A nanobody against a Sulfuriferula polyketide cyclase

The target, a polyketide cyclase from Sulfuriferula: MDWSHIIIPEIPVAAILQHCTLANLPRLCTDVYHVEDIVADGSTARTECLWGVFELECRPIRNGIRYALTSCPNAFQWTVTSRHGETVVHGSINQMTPDPEFAESIAEFLQNFHSGLRQQAHRNDNPPSEP

The starting binder, a nanobody (VHH): QVQLQESGGGLVQPGGSLRLSCAASGSGFRVLIMGWYRQVPGKERELVATIYLAGQTVFADSARGRFTISRGNAKNTVYLQMNNLKPEDTAVYYCWSLTRSRRRTSTWGQGTQVTVSS

In silico complex, binder last:
Amino acid sequence: MDWSHIIIPEIPVAAILQHCTLANLPRLCTDVYHVEDIVADGSTARTECLWGVFELECRPIRNGIRYALTSCPNAFQWTVTSRHGETVVHGSINQMTPDPEFAESIAEFLQNFHSGLRQQAHRNDNPPSEP
Amino acid sequence: QVQLQESGGGLVQPGGSLRLSCAASGSGFRVLIMGWYRQVPGKERELVATIYLAGQTVFADSARGRFTISRGNAKNTVYLQMNNLKPEDTAVYYCWSLTRSRRRTSTWGQGTQVTVSS
Repeated sequence: MDWSHIIIPEIPVAAILQHCTLANLPRLCTDVYHVEDIVADGSTARTECLWGVFELECRPIRNGIRYALTSCPNAFQWTVTSRHGETVVHGSINQMTPDPEFAESIAEFLQNFHSGLRQQAHRNDNPPSEP
Repeated sequence: QVQLQESGGGLVQPGGSLRLSCAASGSGFRVLIMGWYRQVPGKERELVATIYLAGQTVFADSARGRFTISRGNAKNTVYLQMNNLKPEDTAVYYCWSLTRSRRRTSTWGQGTQVTVSS
């Protein structure tokens, strides 16, 4: 199962890489409470979030970044990519028909992350009004 | 607004057991996380156990192996099963919950006294 949120105008890939780090994740998403034990290259850490305590990965991908809860049995991961004038926050789990309450919690997590990223990207530039 | 109601506290002999219950009530909310904290007078509130939305649990060292935490079928109730109780477990036990409506809100219960003495 997967979810997507779109940000317009596009956030430059350089700004995605600047904001979308393990250290900054709790500021981007209030459902992430702590990120600790960040390795020296910033690629892995341990996180406490609304679902529990997990091993967490963040790595560059084409046109953006990927976060993953690498110890999560549902294989939750999400990406931030910029292409064709828009930025897409895309998340997925390995279940096709998850419990509806769990699925809704993921949808809200991704909405909160999307909102936090949009706000931080607009603070560095004059924020546009967007409907 | 979410309200938390604890029950199941009381007086018990050392080595005994108690089961605490906490029910979340209100309208237009969903329970994400529930847990138990305890407080001895003059000390800070300390974690006892937490159960997260996906069912993962965390325990304080003092509780691990003696206590278990579970959620009711409707996910609005949390239980703390306390076994092999010791005098040092004497405290006020507080239910805590993170809930969601339009935003996420944390809420504390009013507390239930647990007293372990002979």

The site spanned the target's T30 to Y33, the strands and loop from E48 to F54, and an acidic helical stretch from E101 to N112. Residues are numbered sequentially along each chain, without an antibody scheme. All complexes were modelled, and the binding outcomes are predictions drawn from them, not measurements.

At the start, the binder's CDR2 lay along the target's loop. Its Y52 hydrogen-bonded to target E48 and packed from there to G52, L53 made a backbone hydrogen bond with target L50, and A54 and Q56 rested alongside. Binder I33 and L98 both packed on target Y33, while binder R30 and framework K75 formed salt bridges with target E104 and E101, respectively. Each mutant was made from the best design so far, called the working design. Substitutions always refer to the binder.

Mutant 1. Against the target, the I33->Y variant was predicted to perform worse than the starting design. The CDR1 isoleucine had packed on target Y33, and with tyrosine no reliable complex emerged. The larger, hydroxyl-bearing ring may have fitted poorly in these surroundings. Isoleucine stayed.

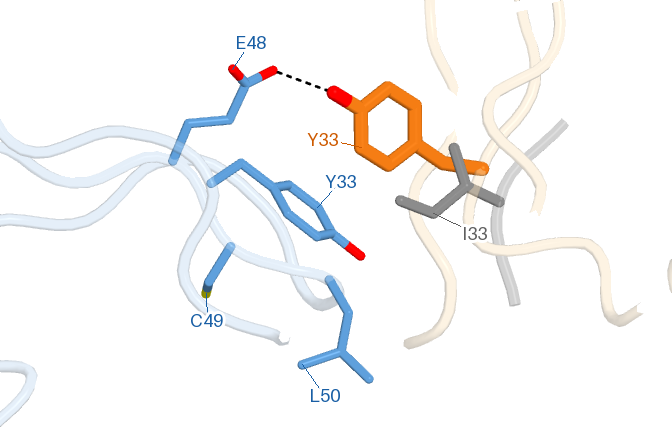
I33->Y beside target Y33, E48, C49 and L50, with the old side chain in gray, the new one in orange and the target's residues in blue. Throughout, dashed lines are the polar contacts of just the one model drawn; only those that persist from model to model count as bonds in the text.

Mutant 2. Carrying V31->H, the binder was expected to attach about as firmly as the working design. Neither side chain at this CDR1 position made a lasting contact with the target, which probably explained the indifference. Valine was retained.

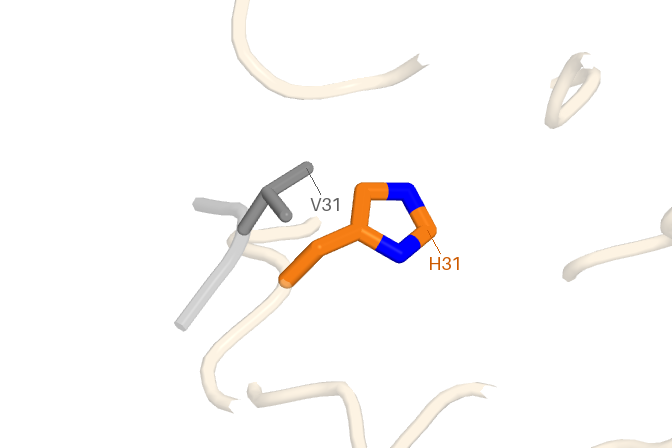
V31->H, with no target residue near enough to be drawn.

Mutant 3. The Q56->F variant was set against the working design, and its computed binding was inferior. The CDR2 glutamine had packed on target G52 and hydrogen-bonded to the backbone of V53. Phenylalanine cannot make that side-chain bond, a plausible reason why the mutant found no dependable placement. It was dropped.

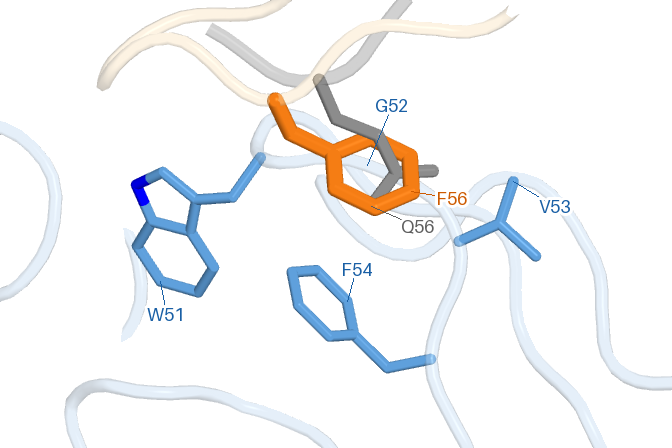
Q56->F near target W51, G52, V53 and F54.

Mutant 4. The V31->S/R104->G variant performed better than the working design in the predictions. Position 31 made no stable contact before or after, and R104 in CDR3 had only grazed target D31, which glycine did not engage. These contacts did not explain the gain, and neither substitution could be credited alone. Both were carried forward.

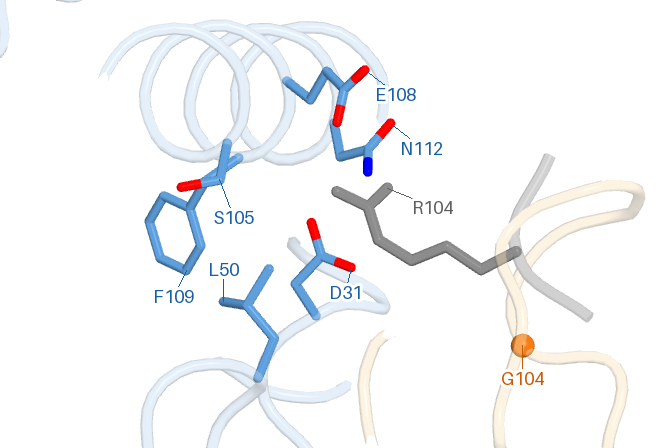
R104->G, with target D31, L50, S105, E108, F109 and N112.

Mutant 5. With R30->K, the binder was predicted to hold on about as firmly as before. In the working design, this CDR1 arginine formed salt bridges with target E104 and E108 and hydrogen-bonded to the backbone of E101. Lysine kept only the bridge to E108, suggesting that a positive charge reaching the helix sufficed in this setting. Arginine remained.

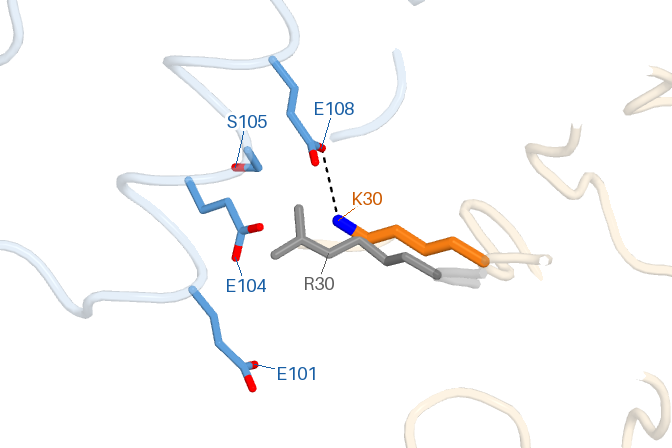
R30->K beside target E101, E104, S105 and E108.

Mutant 6. When the L98->Y variant was compared with the working design, its predicted binding was far inferior. The CDR3 leucine had packed on target Y33, as did the binder's I33. With tyrosine the complex could not be modelled with confidence, so the bulkier ring seemed not to be accommodated among these neighbours. Leucine stayed.

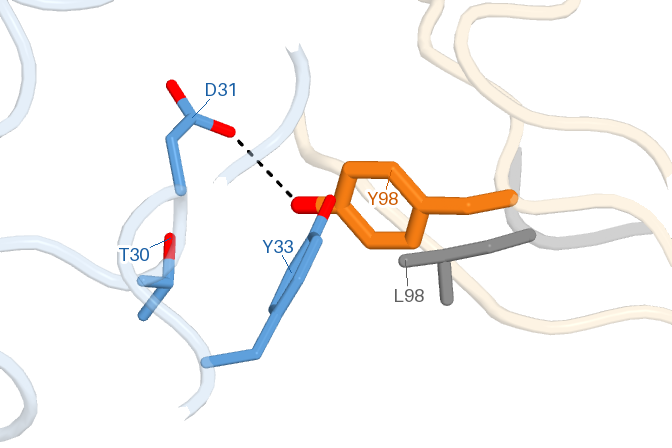
L98->Y near target T30, D31 and Y33.

Mutant 7. Against the target, the R30->D variant was computed to perform far worse, and it had no trustworthy binding position. Aspartate put a short, negative side chain where arginine had paired with target E104 and E108. Attraction had presumably become repulsion, and the substitution was discarded.

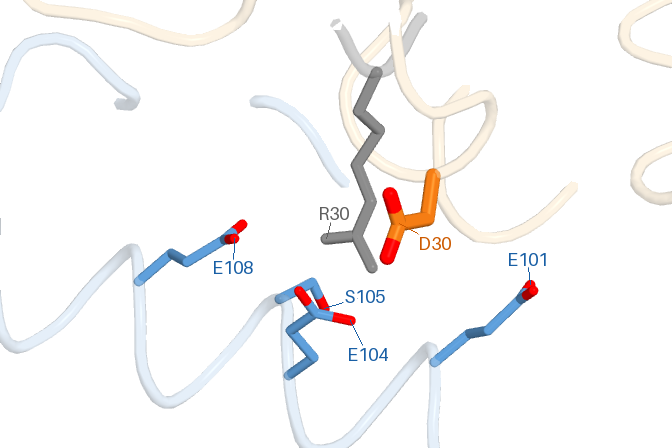
R30->D laid onto the earlier design's pose, beside target E101, E104, S105 and E108.

Mutant 8. Carrying R30->T/L53->W, the binder was expected to attach far less firmly, and no convincing complex was obtained. Threonine removed the charge that had engaged the target's helix. Tryptophan added bulk where the CDR2 leucine had packed on target L50 and W51 and bonded to the L50 backbone. Either could have done the damage, and neither was kept.

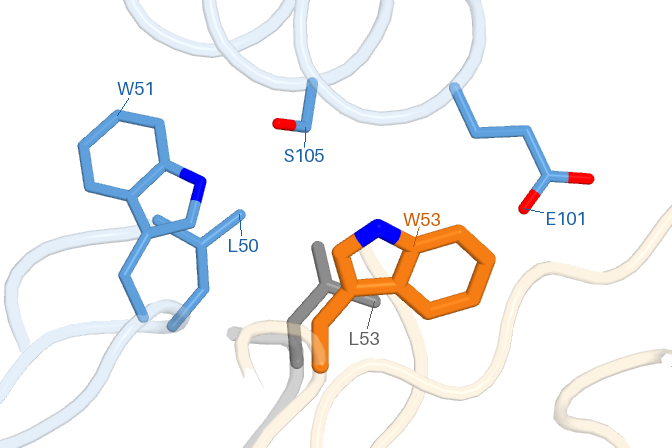
L53->W laid onto the earlier design's pose, near target L50, W51, E101 and S105.

Mutant 9. The R103->Y variant was set against the working design, and their predicted binding was essentially indistinguishable. Neither residue at this CDR3 position engaged the target consistently, so losing the charge apparently cost little. The working design was unchanged.

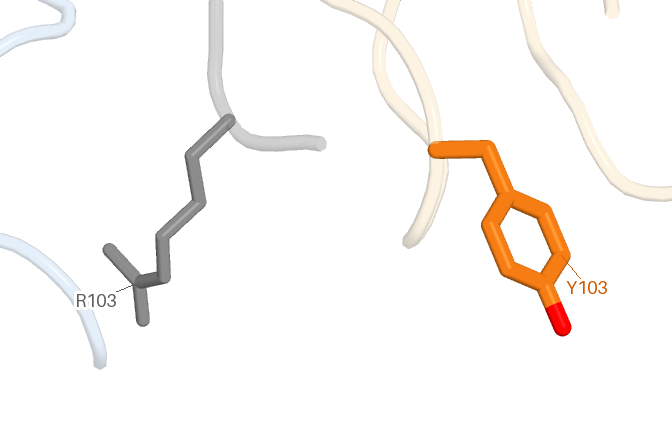
R103->Y, with the old binder laid onto the new pose and no target residue close enough to show.

Mutant 10. The A54->M variant was predicted to perform better than the working design. Alanine had packed on W51 in the target's loop, whereas methionine packed on F102 in the helix. A long, flexible, nonpolar side chain suits an aromatic surface, and the extra reach from CDR2 probably accounted for the gain. M54 was adopted.

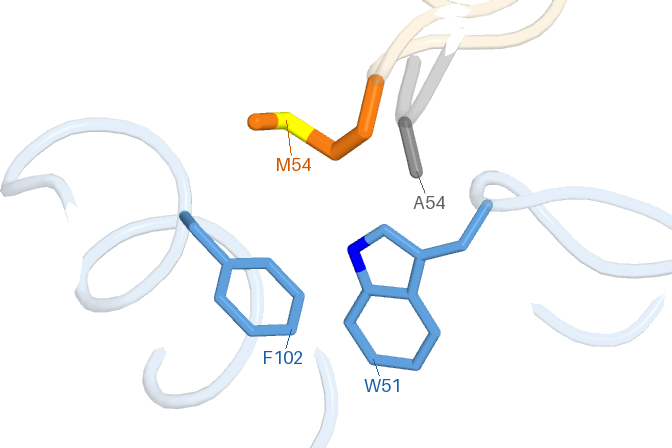
A54->M with target W51 and F102.

Mutant 11. With I33->F/L98->Y, the binder was predicted to attach more firmly. Both old residues had packed on target Y33, and both new rings still did. Binder F33 also reached target E48, C49 and L50, while Y98 hydrogen-bonded to the backbone of target T30. Elsewhere, binder L32 gained packing on target D31 and L50, and M54 on E101. Binder Q56 lost its hold on target G52 and V53, and K75 its packing on E101. Since L98->Y alone had fared so badly in mutant 6, the tyrosine appeared to need the phenylalanine, perhaps because together they seated the binder differently. Both entered the working design.

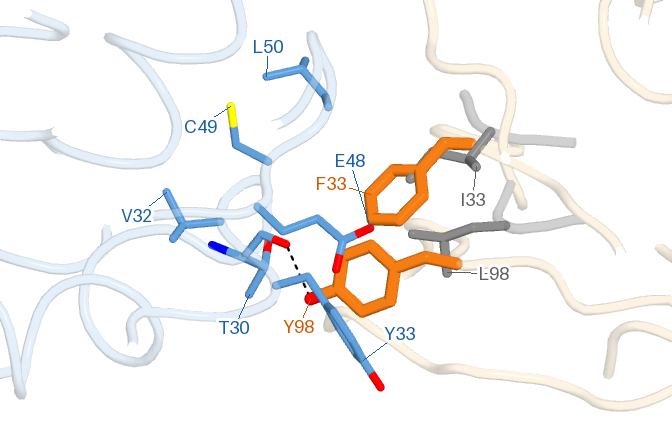
I33->F/L98->Y with target T30, V32, Y33, E48, C49 and L50.

Mutant 12. R30->K was tried on the new working design, and its computed binding was far inferior. Arginine now formed a salt bridge with target E108 alone, and lysine made no persistent contact. Binder Q56 returned to target G52 and V53, hinting at a slip toward the earlier arrangement. Lysine had still reached E108 in mutant 5, but the altered interface seemed to require arginine's longer reach and broader charged group. R30 was kept.

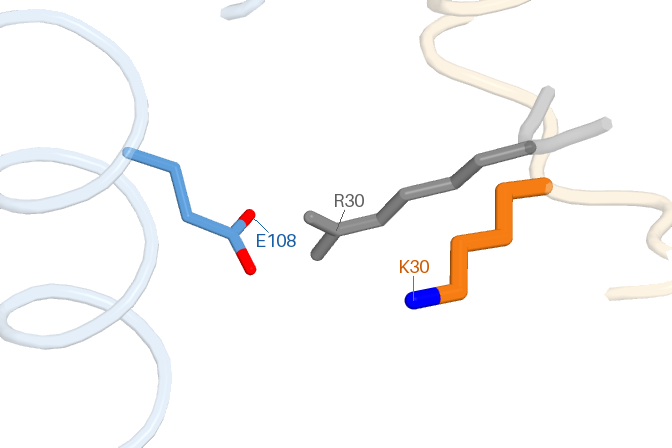
R30->K beside target E108.

Mutant 13. Against the target, the G104->K variant was predicted to perform on par with the working design. Glycine had just brushed target T30, and lysine found no steady partner, although binder Y98 gained packing on T30. An added charge without a partner apparently offered little, and glycine stayed.

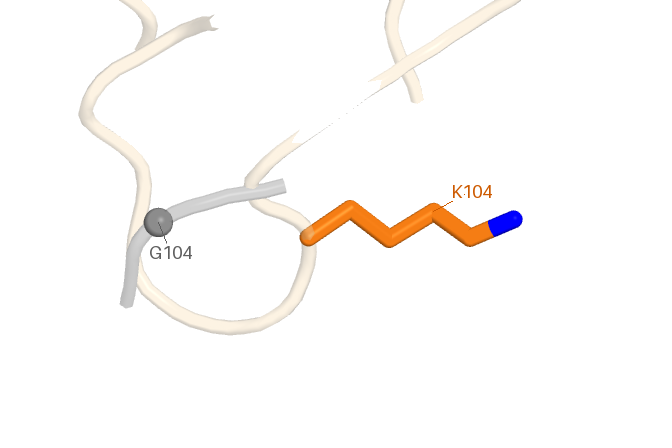
G104->K, with the old binder laid onto the new pose and no target residue within drawing range.

Mutant 14. Carrying S31->V, which restored the starting residue, the binder was expected to attach more firmly. Neither serine nor valine made lasting contact with the target, though binder R100 in CDR3 gained packing on target T30. Any benefit was probably indirect, perhaps through the shape of CDR1, and the contacts did not establish its cause. Valine was carried forward.

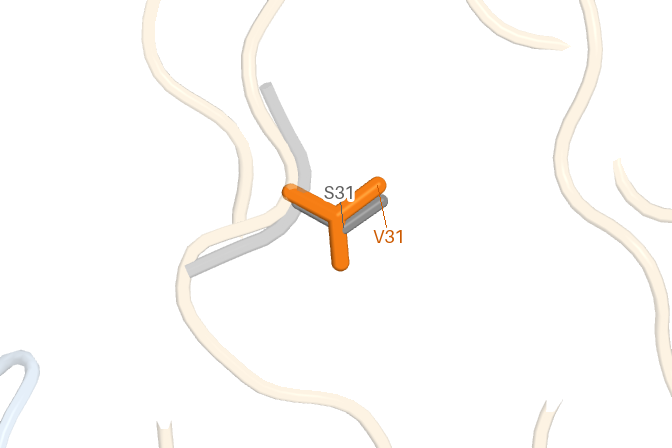
S31->V, with no target residue near enough to appear.

Mutant 15. The M54->L variant was set against the working design, and its modelled binding was about equal. Leucine preserved methionine's packing on target E101 and F102 and also touched W51. A nonpolar side chain long enough to meet the helix seemed to matter more than its exact shape. Methionine was retained.

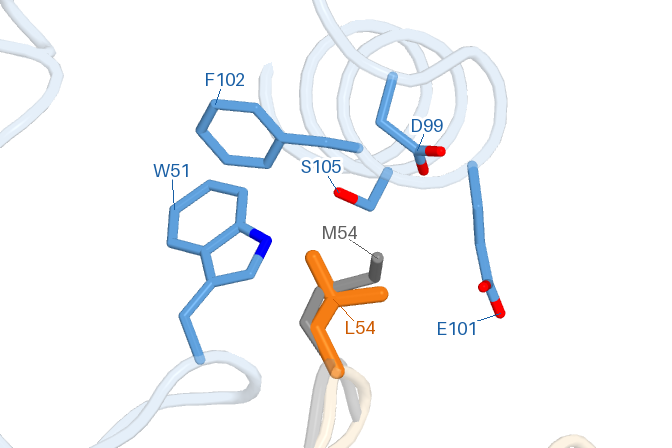
M54->L among target W51, D99, E101, F102 and S105.

Mutant 16. The Y98->I variant performed far worse than the working design in the predictions. Isoleucine still packed on target Y33 but could not hydrogen-bond to the T30 backbone. Binder F33 lost target E48 and C49, and L32 lost D31. Renewed contacts from binder Q56 to target G52 and V53, and new packing of R100 on E108, did not compensate. Tyrosine appeared to help hold the neighbouring residues in place, and it stayed.

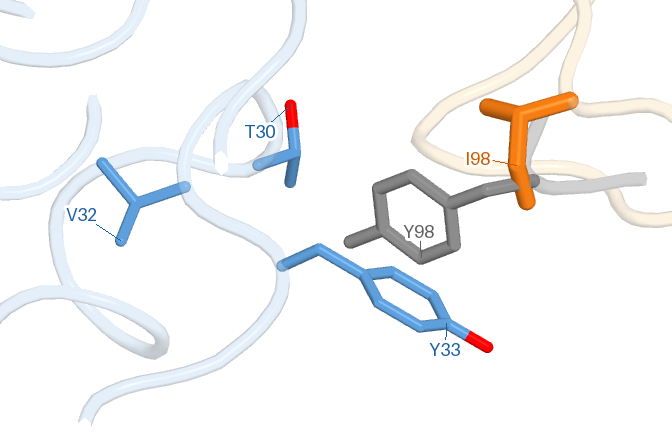
Y98->I near target T30, V32 and Y33.

Mutant 17. With F33->I, the binder was predicted to attach far less firmly. Phenylalanine had packed across target Y33, E48, C49 and L50, whereas isoleucine only skimmed C49 and L50. Binder L32, M54 and W96 lost their packing on target D31, E101 and Y33, respectively, and Q56 again returned to G52 and V53. This recreated the I33 and Y98 pairing of mutant 6, supporting the inference that the tyrosine depended on the phenylalanine. F33 was kept.

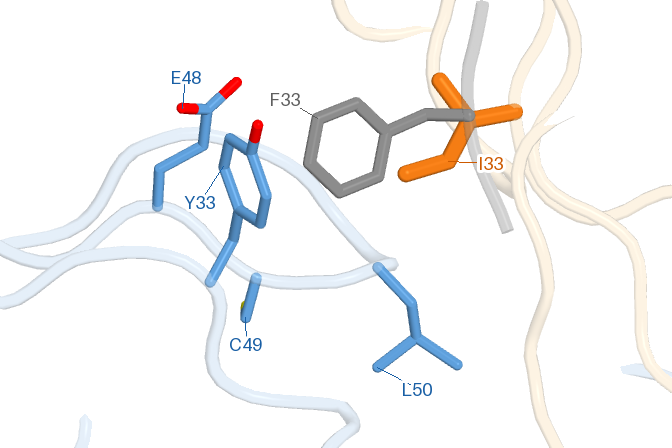
F33->I beside target Y33, E48, C49 and L50.

The best design overall was mutant 14, which differed from the start by I33->F/A54->M/L98->Y/R104->G. It was predicted to bind far better than the starting nanobody, and its interface was modelled with confidence.

Its sequence: QVQLQESGGGLVQPGGSLRLSCAASGSGFRVLFMGWYRQVPGKERELVATIYLMGQTVFADSARGRFTISRGNAKNTVYLQMNNLKPEDTAVYYCWSYTRSRRGTSTWGQGTQVTVSS

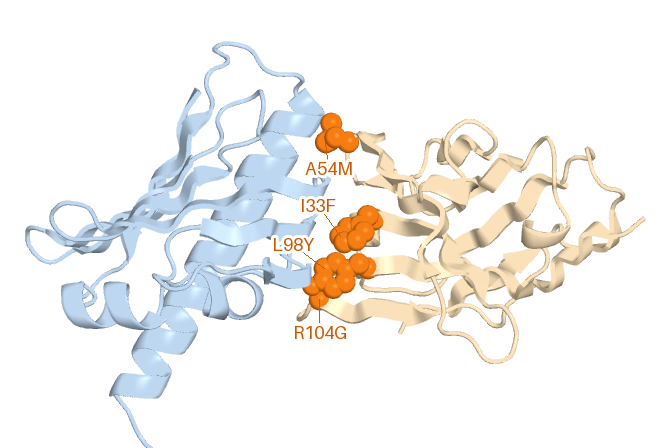
The whole final complex, with the target in pale blue, the binder in pale orange and the side chains that differ from the start as orange spheres.

For this target, the predictions favor a pair of aromatic binder residues around target Y33: phenylalanine at 33, extending over E48 to L50, and tyrosine at 98, bonding to the T30 backbone. Binder L32 and W96 pack alongside them. On the target's E48 to G52 segment, the favored model retains binder Y52 with its hydrogen bond to E48, and L53 with its backbone bond to L50, though neither was varied alone.

Toward the helix, the predictions favor methionine or leucine at binder position 54 to cover F102, and arginine at 30 to pair with E108. Further salt bridges join binder K75 to target E101, and R100 to D31 and E108. Valine is preferred to serine at binder position 31, while 103 and 104 appear to contribute little direct contact.

The predictions disfavor a negative charge at binder position 30, lysine there once the aromatic pair is present, and replacing either ring of that pair with isoleucine. Tyrosine at 33 and phenylalanine at 56 were also disfavored, though tried only in the starting design. Above all, they favor treating positions 33 and 98 as a unit, since the same tyrosine at 98 fared very differently according to its neighbour.